Target, bacterial stage V sporulation protein S: MEVLKVSAQSNPKAVAGALTAVFRQHGKAEVQAVGAGAVNQAVKAIAIARGFIAPNGIDLVMIPAFAEINIDGEERTAIKFIVEPR

Starting design, an 86-residue minibinder: SEEIRRRMPFYAIDVAGLSIGHLERLGSPEALAYARALRRGAARLAREVESGELSSRQLRRRAEELIDLTLEALRHILAERARQAQ

Predicted starting complex, target first:
């Protein structure tokens, strides 16, 4: 399953489109964000994706969790969002 | 991230398509007007992607415009359904 990596500069509408595509293909999706700005864009993207899918009768939810990732040899704490139907 | 930016036009076309079906099933003049506008916008963006005449930045701008129209149409769907439920 493809993990959607989001930054503070990500376009939430573009991420929402990608998230919708992944969810429709796999029945779930995962979004990863490092830092407050990225988290902001990720939450916005998930909110938009809920709108895209709601007319189909599916209520998307997200579950936040801490994740540790390695960036340029340095371990960083990230937030991941597991996106699934309720 | 770079893959999401590159594929944004395709995501925009996909989510517009989701909305068109719901709008056509509603069938009101306003819903059908939105459906026609989304069909025109999606077809235009698809041609622009295929032609290769627009830059990546221009295509992303066009994709964002189509997403914005899709979101407007979705808000109309929700509002119209709420009125019908009263």
């Amino acid at each position: 399953m493809e993990v959607l990596k989001v930054s503070a500069q990500s376009n939430p509408k573009a991420v929402a489109g990608a998230l919708t595509a992944v969810f429709r293909q796999h029945g779930k999706a995962e979004v990863q964000a490092v830092g407050a700005g990225a988290v902001n864009q990720a939450v916005k993207a998930i909110a938009i994706a809920r709108g895209f899918i709601a007319p189909n009768g599916i209520d998307l939810v997200m579950i936040p969790a801490f994740a540790e990732i390695n960036i340029d040899g340095e371990e960083r704490t990230a937030i991941k969002f597991i996106v699934e139907p309720r | 991230s770079e893959e999401i930016r590159r594929r944004m036009p395709f995501y925009a076309i996909d989510v517009a398509g989701l909305s068109i079906g719901h709008l056509e099933r509603l069938g009101s003049p306003e819903a059908l007007a939105y459906a026609r506008a989304l069909r025109r916008g999606a077809a235009r963006l698809a041609r622009e992607v295929e032609s290769g005449e627009l830059s990546s930045r221009q295509l992303r701008r066009r994709a964002e415009e189509l997403i914005d129209l899709t979101l407007e149409a979705l808000r109309h769907i929700l509002a119209e359904r709420a009125r019908q439920a009263q």

The site is mostly helical. One stretch of the target offers the small residues Ala14, Gly17, Ala18 and Ala21 between the positive charges of Lys13 and Arg24, with Asn11 in a nearby loop. Another offers Ile48, Gly51, Phe52, Pro55 and Asn56. The binder covers them with helices 1 and 3.

All structures and changes in binding described here are computed, and none is measured. Each variant is compared with the template, the best design so far, which at first is the starting design. Swaps are always in the binder.

Asp68→Tyr replaces a helix 3 residue that forms a salt bridge with target Lys13. Predicted affinity is far lower. The variant cannot be placed reliably on the target, but a likely cause is that neutral tyrosine cannot supply the charge that pairs with the lysine.

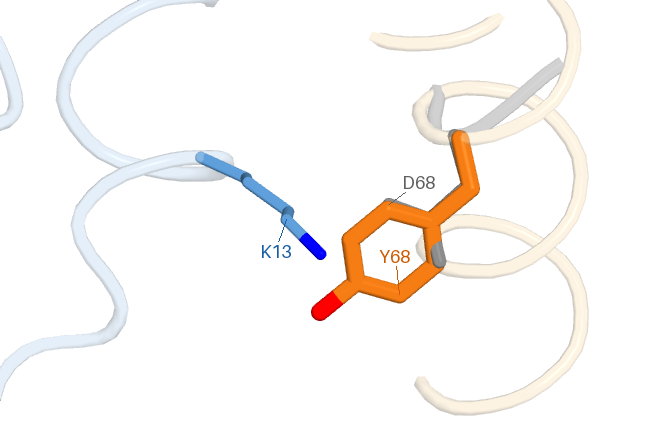
Asp68→Tyr laid onto the template's pose, with the old side chain gray, the new one orange and target Lys13 blue. In every panel, a dashed line is a polar contact in that particular model; the text follows the consensus of the predictions, so the two can differ.

Tyr11→Arg changes a helix 1 ring lying over target Gly17, Ala18 and Ala21. The variant has much lower predicted affinity and no dependable pose. Arginine may fit this shallow patch poorly, though there are no contacts to confirm it.

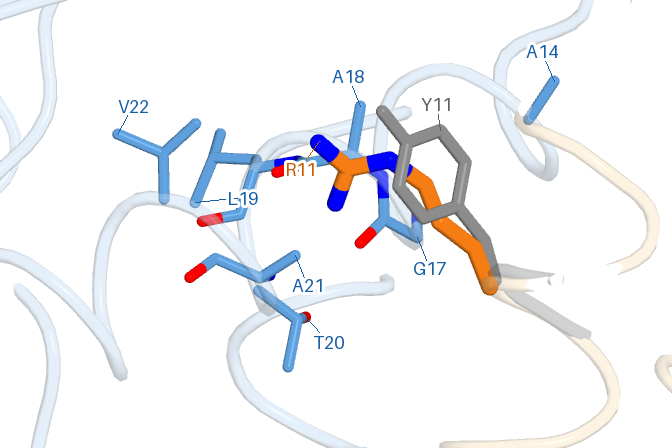
Tyr11→Arg laid onto the template's pose, near target Gly17, Ala18 and Ala21.

Arg81→Gln alters a residue late in helix 3 that only grazes target Pro55. Predicted affinity is lower, and the binding geometry is uncertain. So slight a contact does not readily explain the loss.

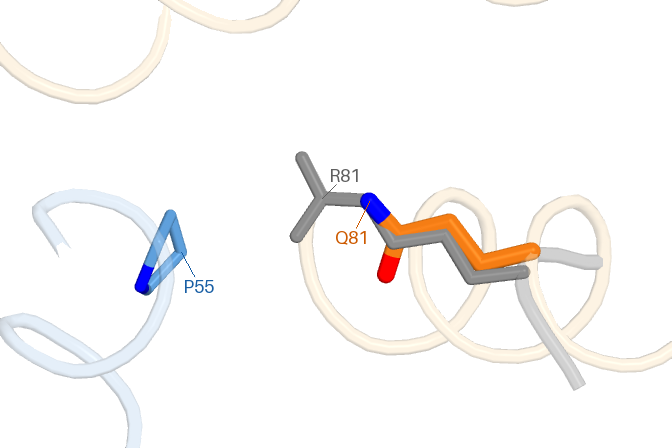
Arg81→Gln beside target Pro55.

In helix 1, His22→Met replaces a ring that rests on target Pro55 and Asn56 and hydrogen-bonds to the latter. Computed affinity comes out far lower, with no trustworthy placement. Flexible methionine probably reproduces neither the polar contact nor the flat shape.

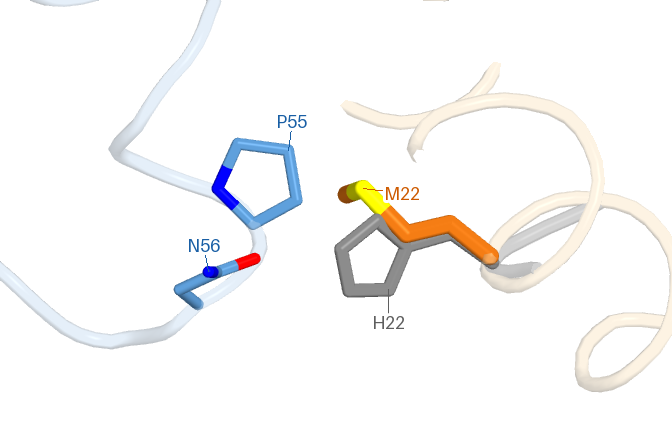
His22→Met laid onto the template's pose, with target Pro55 and Asn56.

His22→Phe/Leu74→Glu changes the same histidine along with a helix 3 leucine that touches target Phe52 and Pro55. Predicted affinity is much lower, and the pose is unresolved. Losing the hydrogen bond or putting a charge against a nonpolar surface could each be responsible.

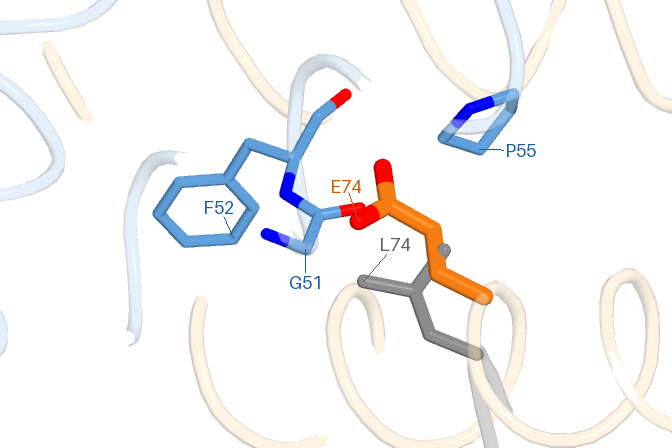
Leu74→Glu near target Gly51, Phe52 and Pro55.

Glu3→Leu/Leu71→Phe pairs a helix 1 position lacking steady target contact with a helix 3 leucine set against target Ile48 and Phe52. The result is lower predicted affinity. No reliable complex emerges; the larger ring may crowd the interface, but the two swaps cannot be separated.

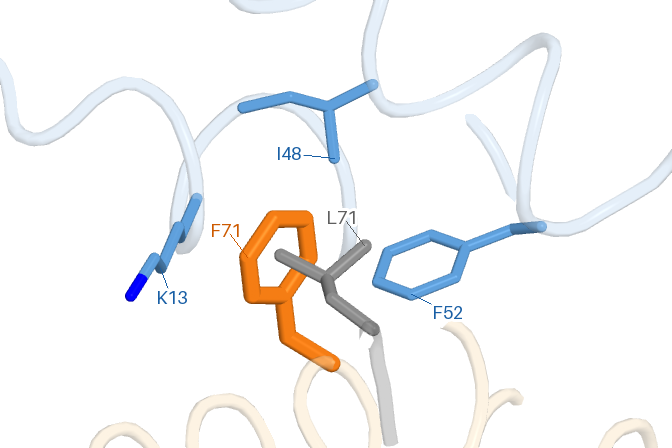
Leu71→Phe with target Lys13, Ile48 and Phe52.

Val15→Phe/Arg81→Trp replaces a helix 1 valine on target Phe52 and the arginine that skims target Pro55. Affinity is predicted to be far lower. The model settles on no clear arrangement, perhaps because one or both rings are hard to accommodate.

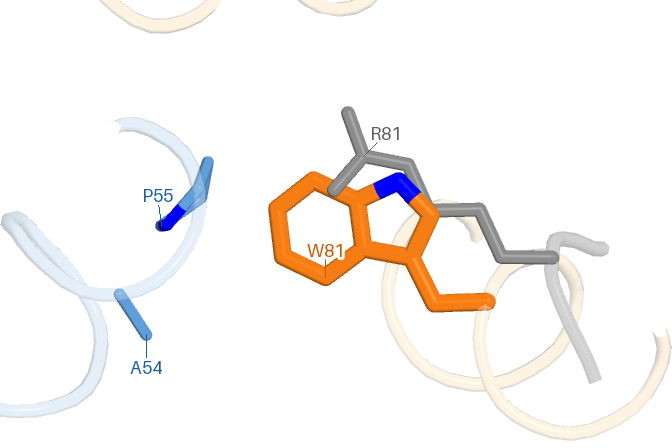
Arg81→Trp laid onto the template's pose, by target Ala54 and Pro55.

Leu18→Glu changes a helix 1 leucine lying against target Arg24. Predicted affinity is far higher, and this variant becomes the template. Glu18 still contacts the arginine. A negative side chain probably suits this positive neighbour better, although no salt bridge is seen.

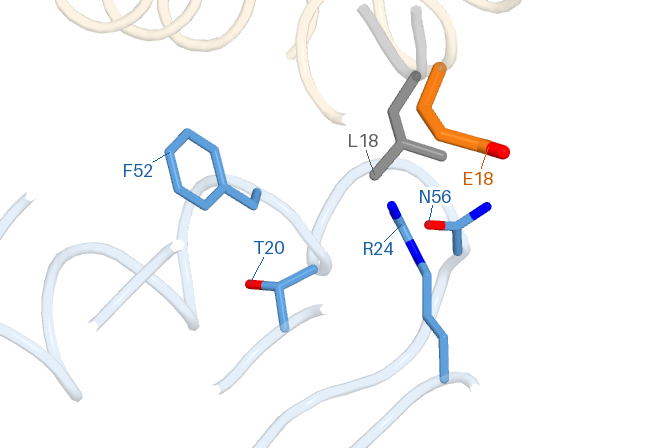
Leu18→Glu with target Thr20, Arg24, Phe52 and Asn56.

Met8→Phe/Ile67→Met alters a helix 1 residue on target Ala14 and a helix 3 residue on target Lys13 and Phe52. The pair gives higher predicted affinity, and both swaps are carried forward. Phe8 touches target Lys13 as well as Ala14, while Met67 keeps the isoleucine's partners. Elsewhere, binder Leu71 reaches target Gly51, and binder Glu64 trades its salt bridge with target Lys13 for a hydrogen bond to target Asn11. A better overall fit is plausible, but this variant alone cannot credit either swap.

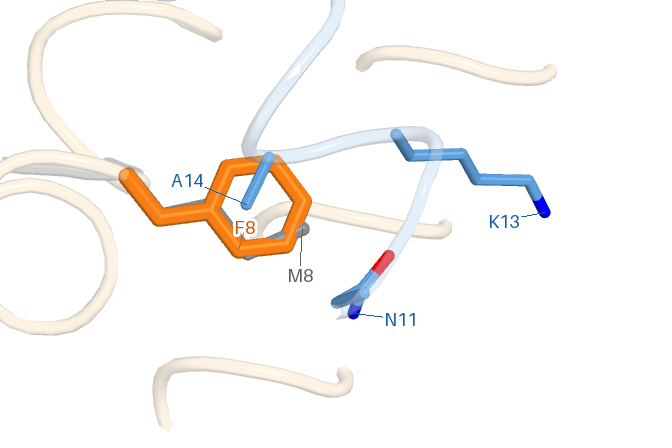
Met8→Phe beside target Asn11, Lys13 and Ala14.

Met67→Phe/Leu78→Pro changes two helix 3 residues, the first on target Lys13 and Phe52, the second just brushing target Ala54 and Pro55. Modelled affinity is much lower. Phe67 adds contacts with target Gly17 and Ile48, but Pro78 has no lasting partner. Binder Glu64 loses its packing against target Lys13, binder Leu71 leaves target Gly51, and binder Arg81 loses a hydrogen bond to the backbone of target Pro55. Proline may distort the helix, or the new ring may displace it.

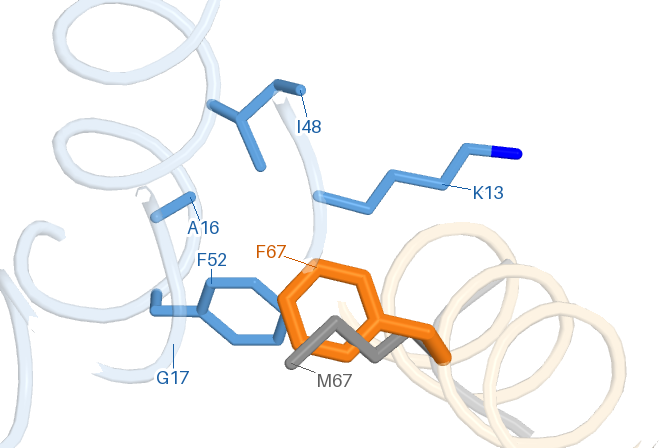
Met67→Phe among target Lys13, Gly17, Ile48 and Phe52.

Tyr11→Trp enlarges the ring over target Gly17, Ala18 and Ala21. This lowers predicted affinity. Tryptophan keeps those partners, but binder Ile4 loses touch with target Ala18, suggesting that the extra bulk disturbs the seating of helix 1.

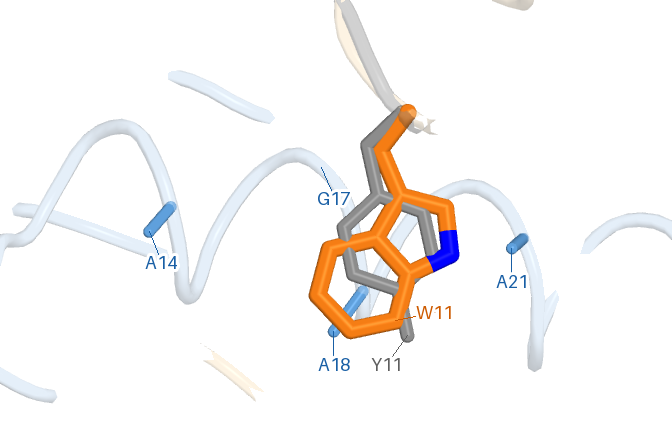
Tyr11→Trp over target Ala14, Gly17, Ala18 and Ala21.

Leu74→Asn puts a small polar residue where leucine meets target Phe52 and Pro55. Predicted affinity is higher, so the swap joins the template. Asn74 gives up the phenylalanine contact, stays against the proline and hydrogen-bonds to the backbone of target Gly51. That bond appears to outweigh the lost nonpolar packing.

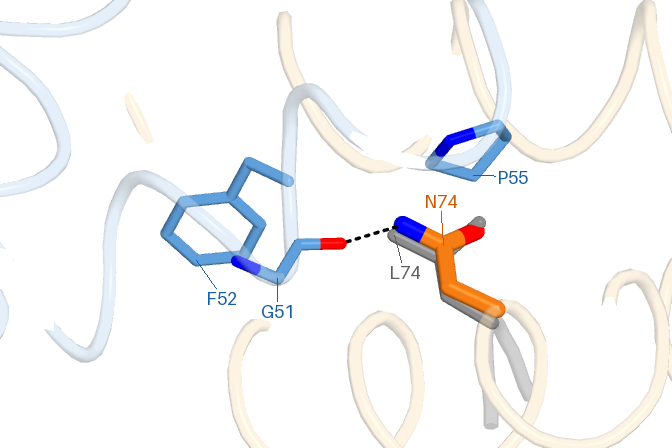
Leu74→Asn with target Gly51, Phe52 and Pro55.

Tyr11→Lys exchanges the ring on target Gly17, Ala18 and Ala21 for a flexible, charged chain. Predicted affinity is about the same, and the template keeps tyrosine. Lysine still touches target Gly17 and Ala21, perhaps through its hydrocarbon stem. Positive charge alone is therefore unlikely to explain the arginine result.

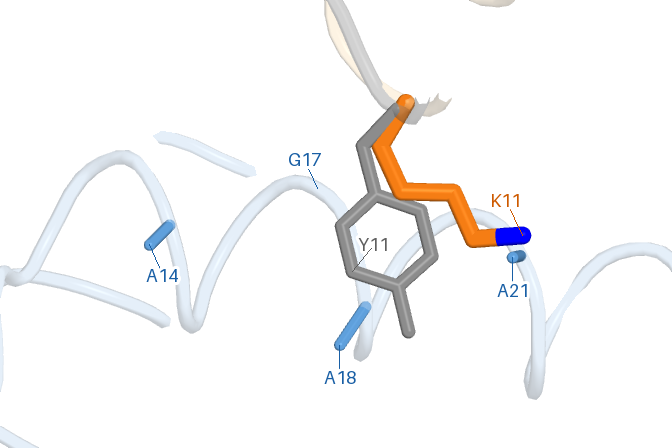
Tyr11→Lys near target Ala14, Gly17, Ala18 and Ala21.

In helix 3, Glu64→Leu replaces a residue that hydrogen-bonds to target Asn11 and leans on target Lys13. The computed affinity is lower. Leucine retains the lysine contact, and binder Ile4 gains one with target Leu4, but the hydrogen bond is gone. This polar edge of the site seems to prefer a polar partner.

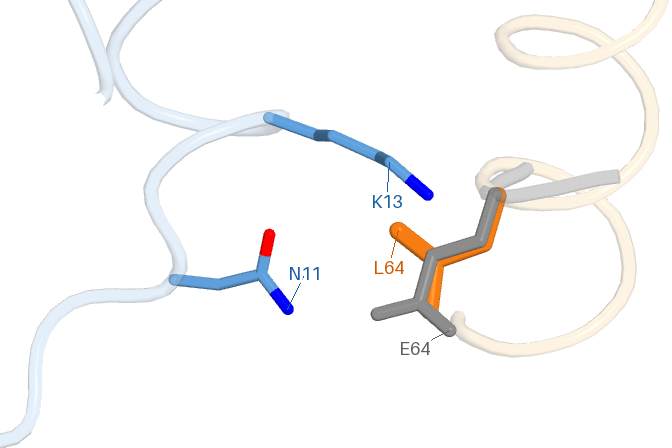
Glu64→Leu beside target Asn11 and Lys13.

Tyr11→Asn shortens the side chain spanning target Gly17, Ala18 and Ala21. There is little change in predicted affinity, and the swap is not kept. The asparagine touches only the glycine, while binder Ile4 picks up target Leu4 and Val15, which may compensate.

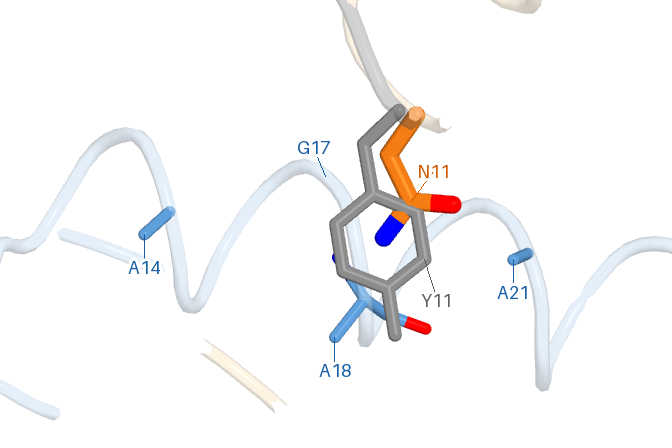
Tyr11→Asn with target Ala14, Gly17, Ala18 and Ala21.

Tyr11→Phe removes only the hydroxyl from the ring on that same patch. Predicted affinity holds level, leaving the template as it is. Phenylalanine covers the same target residues, so the hydroxyl appears dispensable.

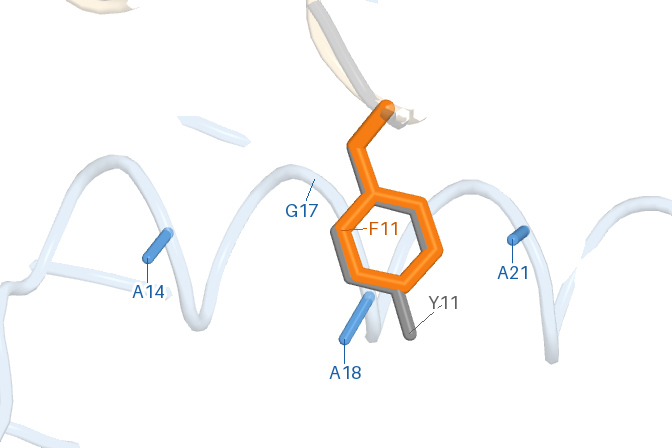
Tyr11→Phe over target Ala14, Gly17, Ala18 and Ala21.

Tyr11→Gln/Asn74→Leu changes that tyrosine together with the asparagine that bonds to target Gly51 and touches target Pro55. Far lower affinity is predicted. Gln11 contacts target Gly17 and Ala18, hydrogen-bonding to the latter's backbone, and binder Ile4 gains target Val15. Leu74 regains target Phe52 but cannot make the asparagine's bond. Given the earlier single swap at 74, that reversal probably explains part of the loss; glutamine's share is not isolated.

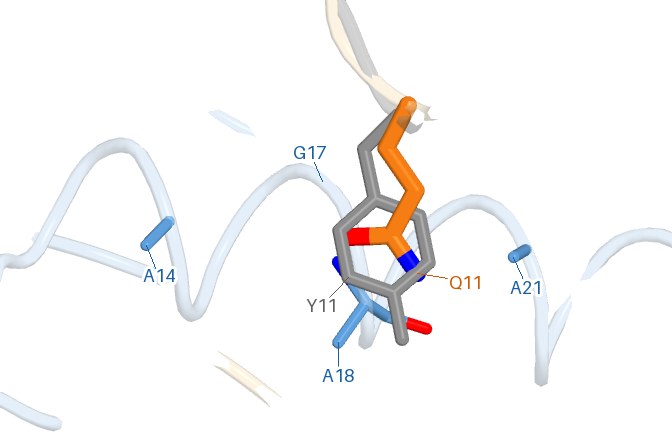
Tyr11→Gln near target Ala14, Gly17, Ala18 and Ala21.

Arg60→Thr alters a helix 3 residue in marginal contact with target Asn11. Predicted affinity is essentially unchanged, and arginine stays. Threonine is just as peripheral, suggesting that this position contributes little.

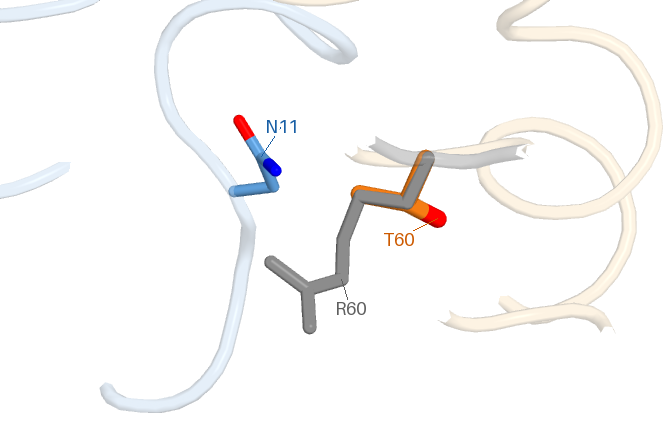
Arg60→Thr beside target Asn11.

Phe8→Met restores the starting residue where the ring meets target Lys13 and Ala14. The variant roughly matches the template in predicted affinity, so Phe8 remains. Methionine reaches both partners, and binder Ile77 gains contact with target Pro55. This points to Ile67→Met as the likelier source of the earlier paired gain, although the template has since changed at 74.

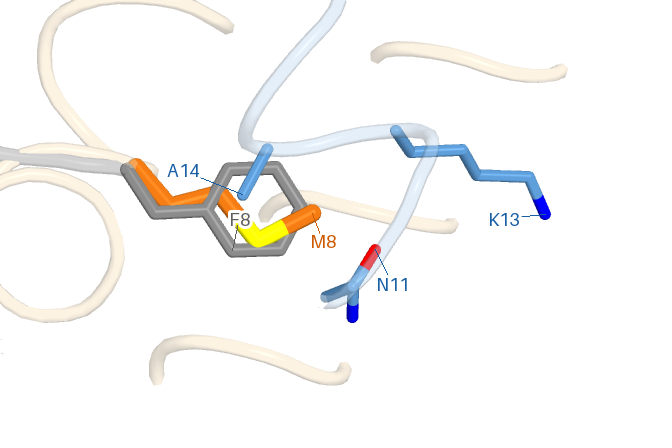
Phe8→Met with target Asn11, Lys13 and Ala14.

The best design overall carries Met8→Phe/Leu18→Glu/Ile67→Met/Leu74→Asn. Its predicted affinity is far higher than that of the start, and its interface is modelled with confidence.

Final design: SEEIRRRFPFYAIDVAGESIGHLERLGSPEALAYARALRRGAARLAREVESGELSSRQLRRRAEELMDLTLEANRHILAERARQAQ

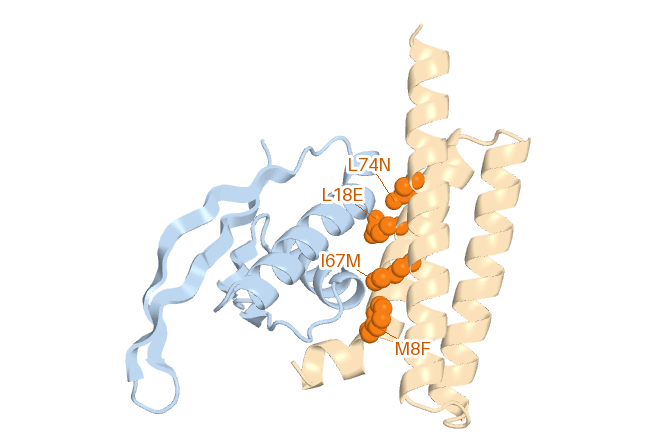
The final complex, with the target pale blue, the binder pale orange and side chains that differ from the start as orange spheres.

The predictions favor a binder that meets the target's positive charges with acidic side chains: Glu18 beside target Arg24, Asp68 paired with target Lys13, and Glu64 between that lysine and target Asn11. Around target Phe52 they favor the moderately sized side chains of binder Val15, Met67, Thr70 and Leu71. Near target Pro55 they favor His22 and Asn74, the latter a small neutral amide able to bond to the backbone of target Gly51.

Binder position 8 accepts phenylalanine or methionine, and position 60 arginine or threonine. Position 11 accepts tyrosine, phenylalanine, lysine or asparagine, but predicted affinity falls with tryptophan and falls sharply with arginine. The predictions also argue against tyrosine at 68, leucine at 64, methionine at 22 and glutamine at 81, where the final design's arginine bonds to the backbone of target Pro55. Phenylalanine at 15, 22, 67 or 71, glutamate at 74 and proline at 78 are suspect too, though each appears only alongside another swap.